Researcher: The target is CyaY, an iron-sulfur cluster assembly protein from Sutterellaceae, and the binder is a nanobody.

Target sequence: MTETEFLEASEALMQQVENAVDAAELDVECDRTGNVLTIEADSGEQIVINRHTPTQQMWLATRKGGLHFENSDGKWRNTRDGTTFESALQAALNFVCEEDVSFSLD

Starting nanobody: QVQLVESGGGLVRPGGSLRLSCAASGSSSTAALMGWYRQAPGKQRELVARIYIDGDTDYADSVKGRFTISRDNAKNAVYLQMNSLKPEDTAVYYCNAFLIGRDAGDYWGQGTQVTVSS

Predicted structure:
Amino acid sequence: MTETEFLEASEALMQQVENAVDAAELDVECDRTGNVLTIEADSGEQIVINRHTPTQQMWLATRKGGLHFENSDGKWRNTRDGTTFESALQAALNFVCEEDVSFSLD
Amino acid sequence: QVQLVESGGGLVRPGGSLRLSCAASGSSSTAALMGWYRQAPGKQRELVARIYIDGDTDYADSVKGRFTISRDNAKNAVYLQMNSLKPEDTAVYYCNAFLIGRDAGDYWGQGTQVTVSS
């Protein structure tokens, strides 16, 4: 994947996340600064999403740890276990919101 | 201001050892991930090793069995013990930390040169 292709795909994913979080009407604040998207729940717990250009990965972290995603054939999958970015984001939202929340990137 | 400060690089003969250290200063925020990357002249930066907050690790295949990553969460520090060094390990080594909390973000050190030569 070229750097330009990575920047376009990662930007699309970050905007998709912002839109989906807004559409889900969750009690979280979503804030974007450059390559970093932060989703903060009322508890102060955060999901931090980072566009990591040197590795061409999307990174996602909470207090429980971090995950790395690579794009393969238009899909973002965890480099360690192959789980999708959407499923990881759902789990992170459940964690920071302290409940099972309704959420979909689609 | 959050700064990552590397130390421990230098010149070493083949078969030798070096220990790299990196600490995040200016923040008490938790590092979800810390790691070491390297870039040789004319090459892309590549992962060497990274360590997760729970202590789990990833290593590049080329360094497995020779390098060991560790972290000290109280100091926000990460270490790379490099044994059985080879000329192909010659590169600039960069510390990386992904912080969460007050100083959330992705941070890189300035790099430290490691040269393995006769």

What is the site like?

Modeller: It is mostly a sheet face, where target Val48 and Trp59 lie among polar residues such as Asn50 and His68, bordered by loops bearing Arg63 and Arg80. Numbering is sequential along each chain, with no antibody scheme. All structures and outcomes here are computer predictions, not measurements.

Researcher: The starting nanobody is our template. What do Y52F and D56E in CDR2 do?

Modeller: The template has no reliable placement, so neither old residue has assignable contacts. The mutant is a poorer predicted binder. Its placement is also uncertain, leaving the loss unexplained.

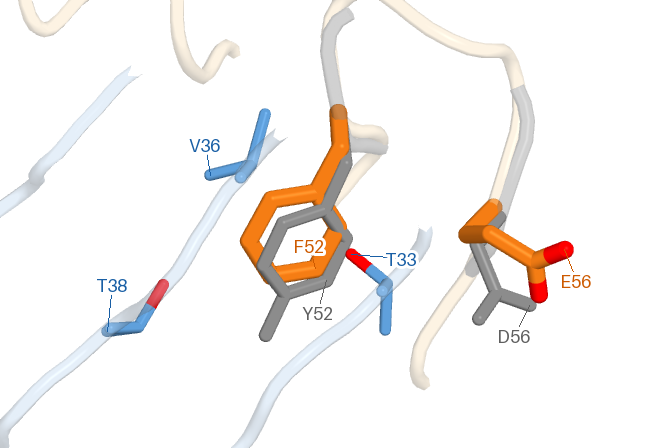
Y52F and D56E near target Thr33, Val36 and Thr38, with the old binder laid onto the new pose (old side chains gray, new orange, target blue). The close-ups each come from a single predicted structure, whose polar contacts are dashed; the discussion ignores those that don't recur across predictions.

Researcher: What about F98L in CDR3, where Phe98 likewise has no defined partners?

Modeller: It is predicted to boost binding greatly, and this mutant becomes the template. Leu98 rests against target Asn50 and Trp59. A smaller, flexible hydrophobe probably fits where the aromatic ring could not.

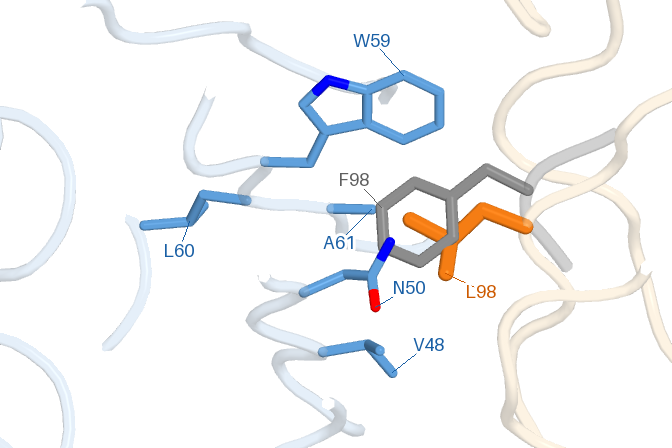
F98L with target Val48, Asn50 and Trp59.

Researcher: In CDR3, Ala104 grazes target Thr38, Gln46 and Val48. How does A104P fare?

Modeller: The change is predicted to be deleterious. Proline does pack against target Gln46, but its ring may restrict the loop's backbone unfavorably.

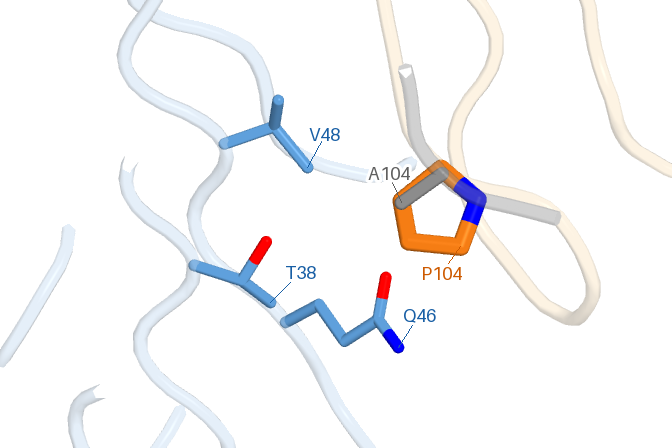
A104P with target Thr38, Gln46 and Val48.

Researcher: And T30I in CDR1, where Thr30 has no lasting contact with the target?

Modeller: That is predicted to be neutral, so Thr30 stays. Isoleucine finds no steady partner either, suggesting the position lies outside the interface.

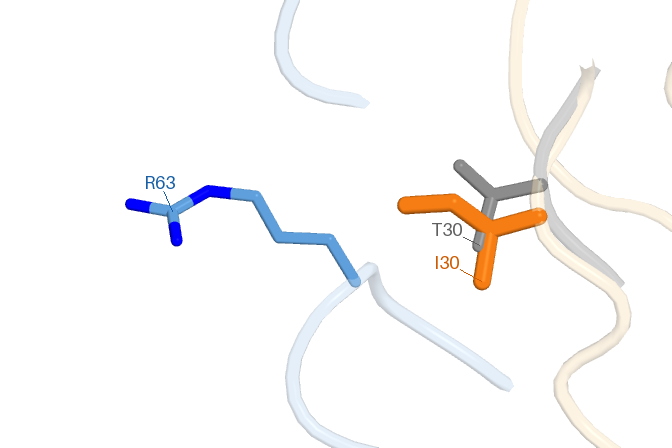
T30I with target Arg63.

Researcher: Take L33I in CDR1 with G101F in CDR3. Leu33 lies against target Trp59, Gly66 and His68, and Gly101 makes a backbone hydrogen bond to target Gln46.

Modeller: This mutant is a better predicted binder and becomes the template. Ile33 touches target Trp59 and Gly66, while Phe101 keeps the backbone bond and leans on target Gln46 and Arg63. Binder Asp106 gains a hydrogen bond to target Asn50, and binder Tyr52 loses contact with target Arg80. Either change could account for the gain.

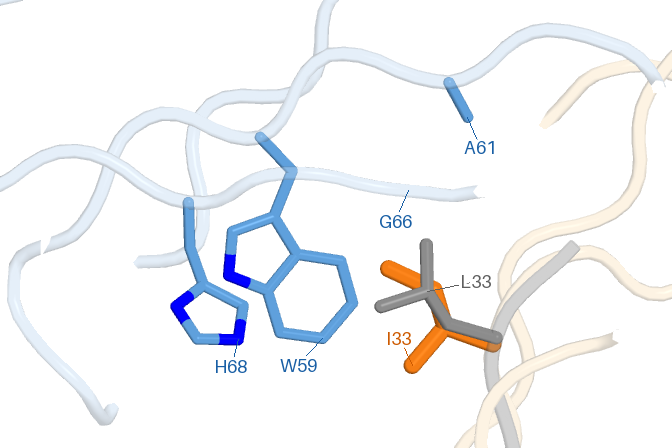
L33I with target Trp59, Gly66 and His68.

Researcher: Suppose Y52G is paired with the reversion F101G. Binder Tyr52 touches target Gly66 and hydrogen-bonds to His68, and binder Phe101 has the contacts you just described.

Modeller: The pair is predicted to be highly beneficial, and both changes enter the template. Gly52 has no steady contact, Gly101 keeps the backbone bond, and Asp106 loses its hydrogen bond. Lost contacts do not explain a gain. Removing bulk may let the nanobody settle better, but neither change can be credited alone.

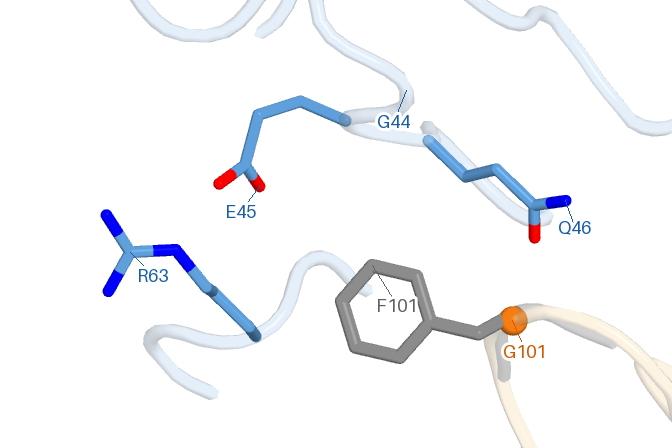
F101G with target Gln46 and Arg63.

Researcher: Binder Ile33 now touches target Trp59, Gly66 and His68, while Leu99 in CDR3 brushes target Val48. What happens with I33L and L99I?

Modeller: Together they are predicted to diminish binding sharply. Both new residues keep the same partners, so the contacts offer no explanation. Leucine and isoleucine differ only in branching, which suggests that shape matters at one or both positions.

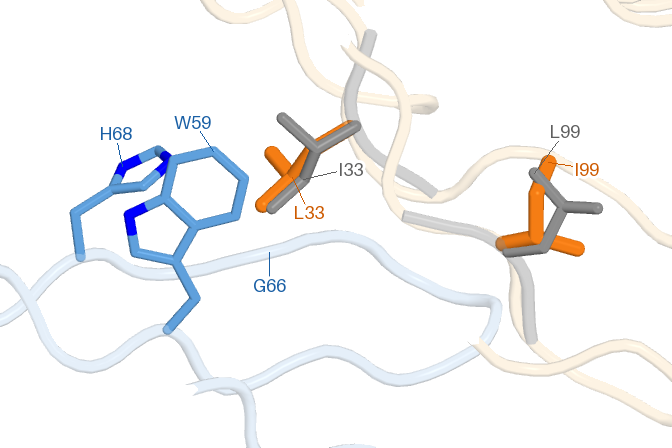
I33L and L99I with target Trp59, Gly66 and His68.

Researcher: Asp54 in CDR2 only just reaches target Lys64. What does D54N do?

Modeller: It is predicted to be harmless but no improvement, and the template stands. Asn54 keeps that glancing contact, so the charge here seems dispensable. The salt bridge from binder Asp56 to target Arg80 disappears without evident cost.

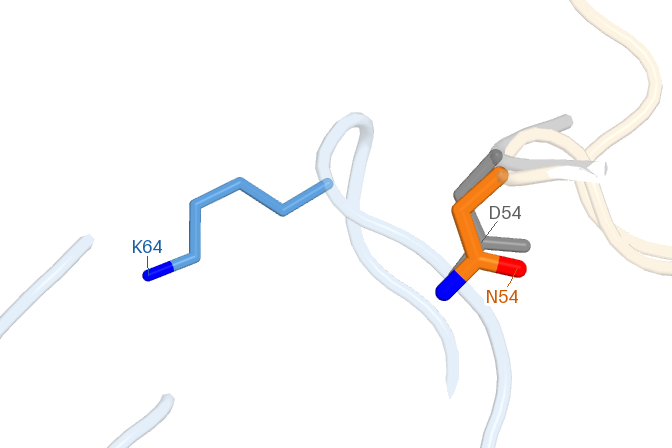
D54N with target Lys64.

Researcher: How about I33V with L98I? Ile33 covers target Trp59, Gly66 and His68, and Leu98 now spans target Val48, Asn50 and Trp59.

Modeller: That gives a much poorer predicted binder. Val33 loses target Gly66, and Ile98 retains only target Trp59. Shortening one side chain and moving the other's branch toward the backbone probably loosens the packing, though their shares cannot be separated.

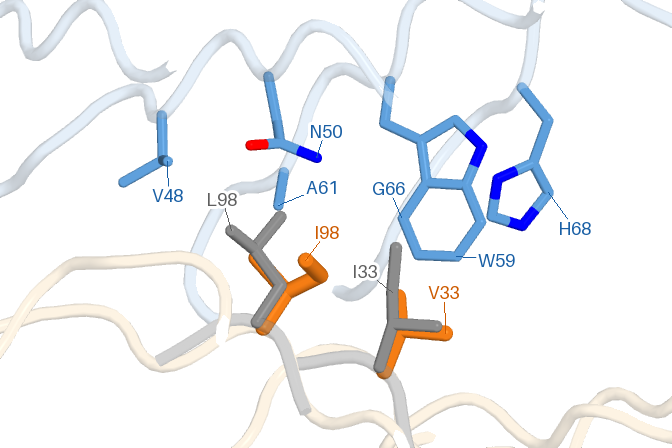
L98I and I33V with target Val48, Asn50, Trp59, Gly66 and His68.

Researcher: Consider I33E, on that same patch, with G105P in CDR3, where Gly105 skims target Val36.

Modeller: The combination is predicted to be very harmful, and the nanobody no longer has a dependable placement. Burying a charge beside target Trp59 could be responsible, as could forcing proline into a flexible stretch of loop.

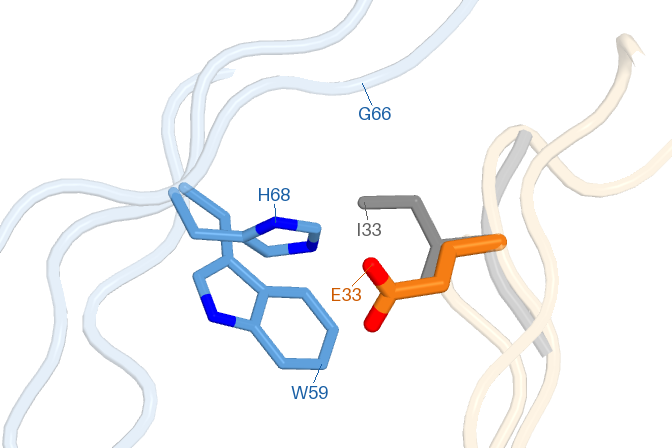
I33E with target Trp59, Gly66 and His68, the mutant laid onto the earlier design's pose.

Researcher: Arg50 in CDR2 hydrogen-bonds to target Gln57 and His68 and lies against the latter. What of R50L?

Modeller: It is predicted to be strongly deleterious. Leu50 packs against target Trp59 and His68 but cannot make those hydrogen bonds. Hydrophobic contact apparently does not replace arginine's long reach and polar tip.

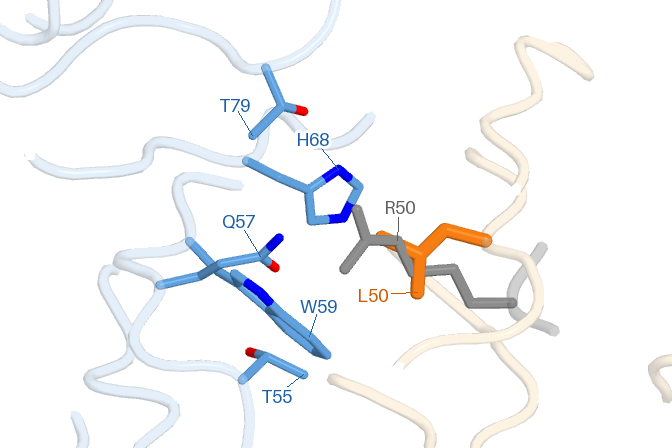
R50L with target Gln57, Trp59 and His68.

Researcher: And I33L with D106E? Ile33 sits on the target's Trp59 patch, and Asp106 in CDR3 rests against target Asn50.

Modeller: This mutant is a poorer predicted binder. Leu33 keeps the same partners, while Glu106 adds hydrogen bonds to target Asn50 and His52. Those bonds may not repay the cost of ordering a longer side chain, or Leu33 may outweigh them.

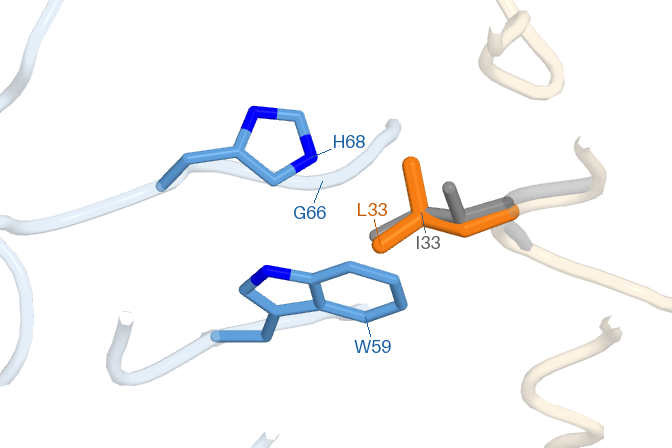
I33L with target Trp59, Gly66 and His68.

Researcher: What does L98Y do to the leucine's seat on target Val48, Asn50 and Trp59?

Modeller: It is predicted to diminish binding severely, and no trustworthy pose remains. Since phenylalanine also fared badly here, the space probably suits leucine's shape and cannot accommodate an aromatic ring.

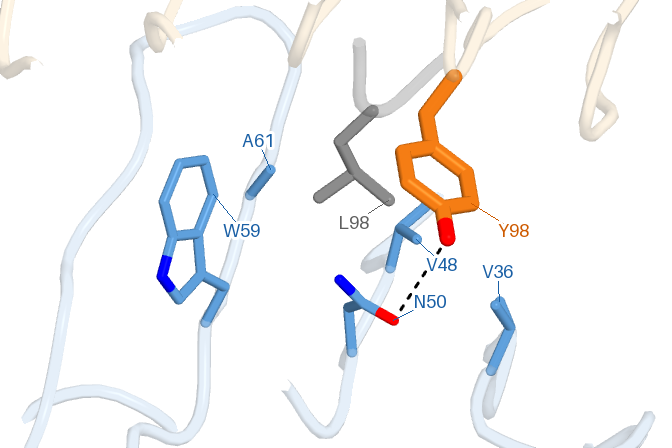
L98Y with target Val48, Asn50 and Trp59.

Researcher: Asp58 in CDR2 forms a salt bridge with target Arg80, and binder Gly105 lightly touches target Val36. How do D58W and G105R fare?

Modeller: They are predicted to be very harmful together, and the mutant cannot be placed with confidence. Tryptophan removes a charge partner for target Arg80, while arginine adds bulk where there was no side chain. Either might disrupt the interface.

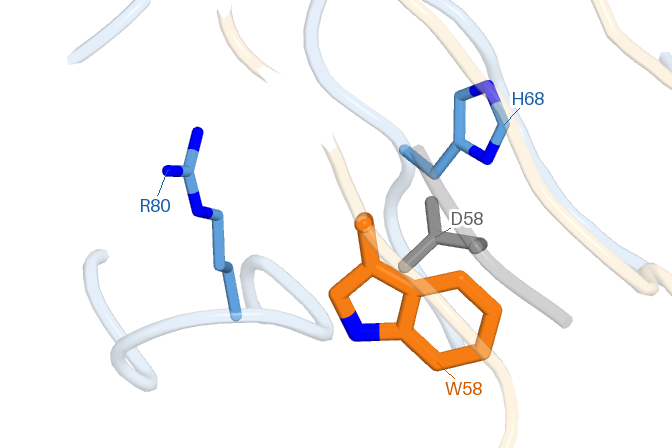
D58W with target His68 and Arg80.

Researcher: What about I33L alone, replacing the isoleucine against target Trp59, Gly66 and His68?

Modeller: By itself it is predicted to be deleterious. Leucine touches the same residues, so isoleucine's advantage is presumably a finer matter of fit. This could account for the loss alongside D106E, and it suggests that L99I contributed to the larger loss in its pair.

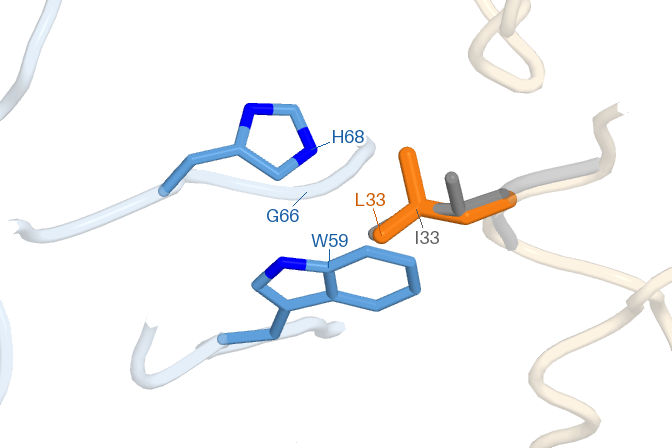
I33L with target Trp59, Gly66 and His68.

Researcher: Take I33F with R50W. Ile33 occupies that patch, and Arg50 bonds to target Gln57 and His68.

Modeller: The result is a far poorer predicted binder. Phe33 keeps the same partners, and Trp50 lies against target His68 and Arg80 without arginine's hydrogen bonds. Losing those bonds is a plausible cause, as with R50L, though crowding by the rings may contribute.

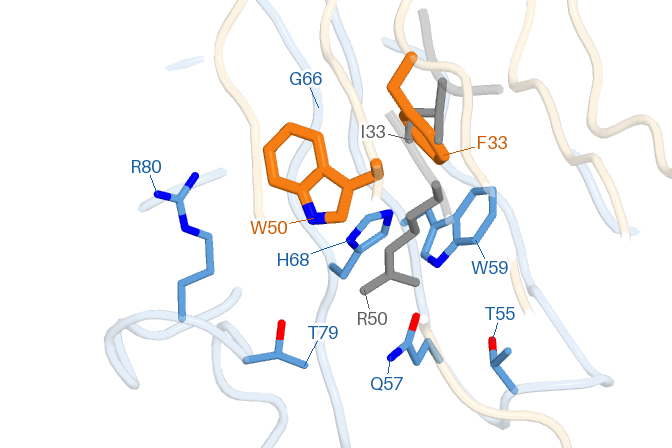
I33F and R50W with target Gln57, Trp59, Gly66, His68 and Arg80.

Researcher: Binder Asp106 sits against target Asn50. What follows from D106S?

Modeller: It is predicted to diminish binding. Serine only grazes target Val36 and Asn50, and binder Arg50 loses its hydrogen bond to target His68. The shorter side chain may support this edge less well, letting the interface shift.

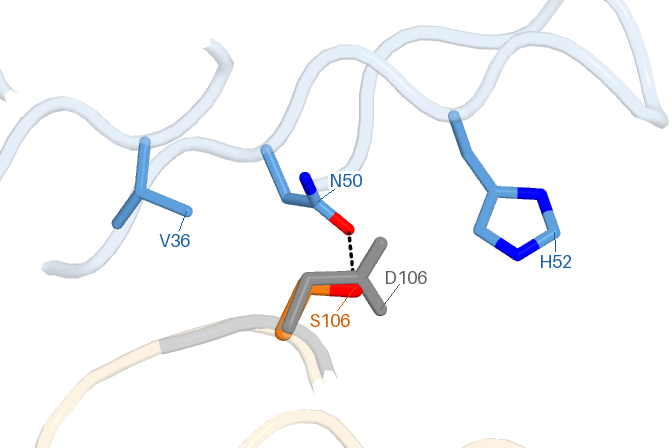
D106S with target Val36, Asn50 and His52.

Researcher: And D56H with L99V? Asp56 has its salt bridge to target Arg80, and Leu99 brushes target Val48.

Modeller: The pair is predicted to be neutral, so the template is unchanged. His56 hydrogen-bonds to and packs against target Arg80, perhaps replacing the salt bridge, while Val99 still brushes target Val48. Valine branches as isoleucine does, so branching alone is unlikely to explain any cost of L99I.

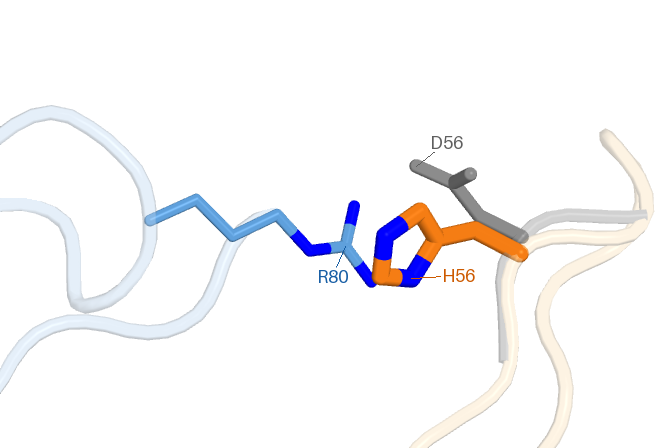
D56H with target Arg80.

Researcher: Which design is best overall?

Modeller: The template carrying L33I, Y52G and F98L. It is a far better predicted binder than the start, with a confidently modelled interface.

Final sequence: QVQLVESGGGLVRPGGSLRLSCAASGSSSTAAIMGWYRQAPGKQRELVARIGIDGDTDYADSVKGRFTISRDNAKNAVYLQMNSLKPEDTAVYYCNALLIGRDAGDYWGQGTQVTVSS

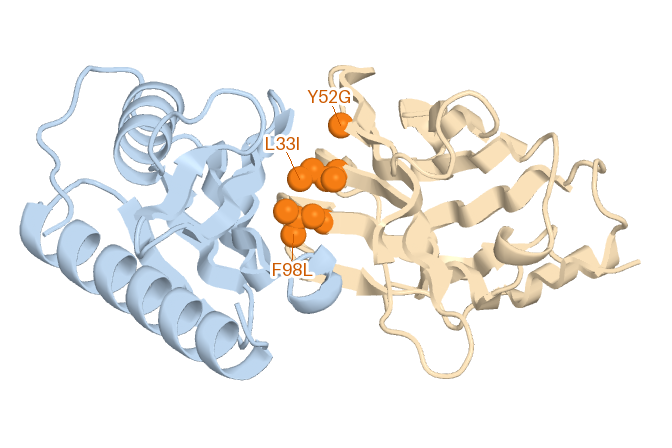
The final complex, with the target pale blue, the binder pale orange and the side chains that differ from the start as orange spheres.

Researcher: So what does this target want from a binder?

Modeller: The predictions favor precisely shaped aliphatic side chains around target Trp59, with leucine at binder position 98 and isoleucine at 33. Beside them, they favor binder Arg50 bonding to target Gln57 and His68. Binder Asp56 and Asp58 pair with target Arg80, although the charge at 56 appears replaceable. Aspartate is preferred over serine at binder position 106, and glycines at 52 and 101 are favored as a pair over aromatic residues.

Other modelled contacts were never varied. Binder Ile100 lies against target Val48, Thr62 and Arg63, and binder Asn96 hydrogen-bonds to target His52, which the framework's Tyr37 and Trp108 also touch.

The predictions argue against aromatics at binder position 98, hydrophobic replacements for Arg50 and proline at 104. Charge at 33, tryptophan at 58, and proline or arginine at 105 are suspect, though seen only in paired changes. On this surface, predicted binding seems to depend more on fit than on added contacts.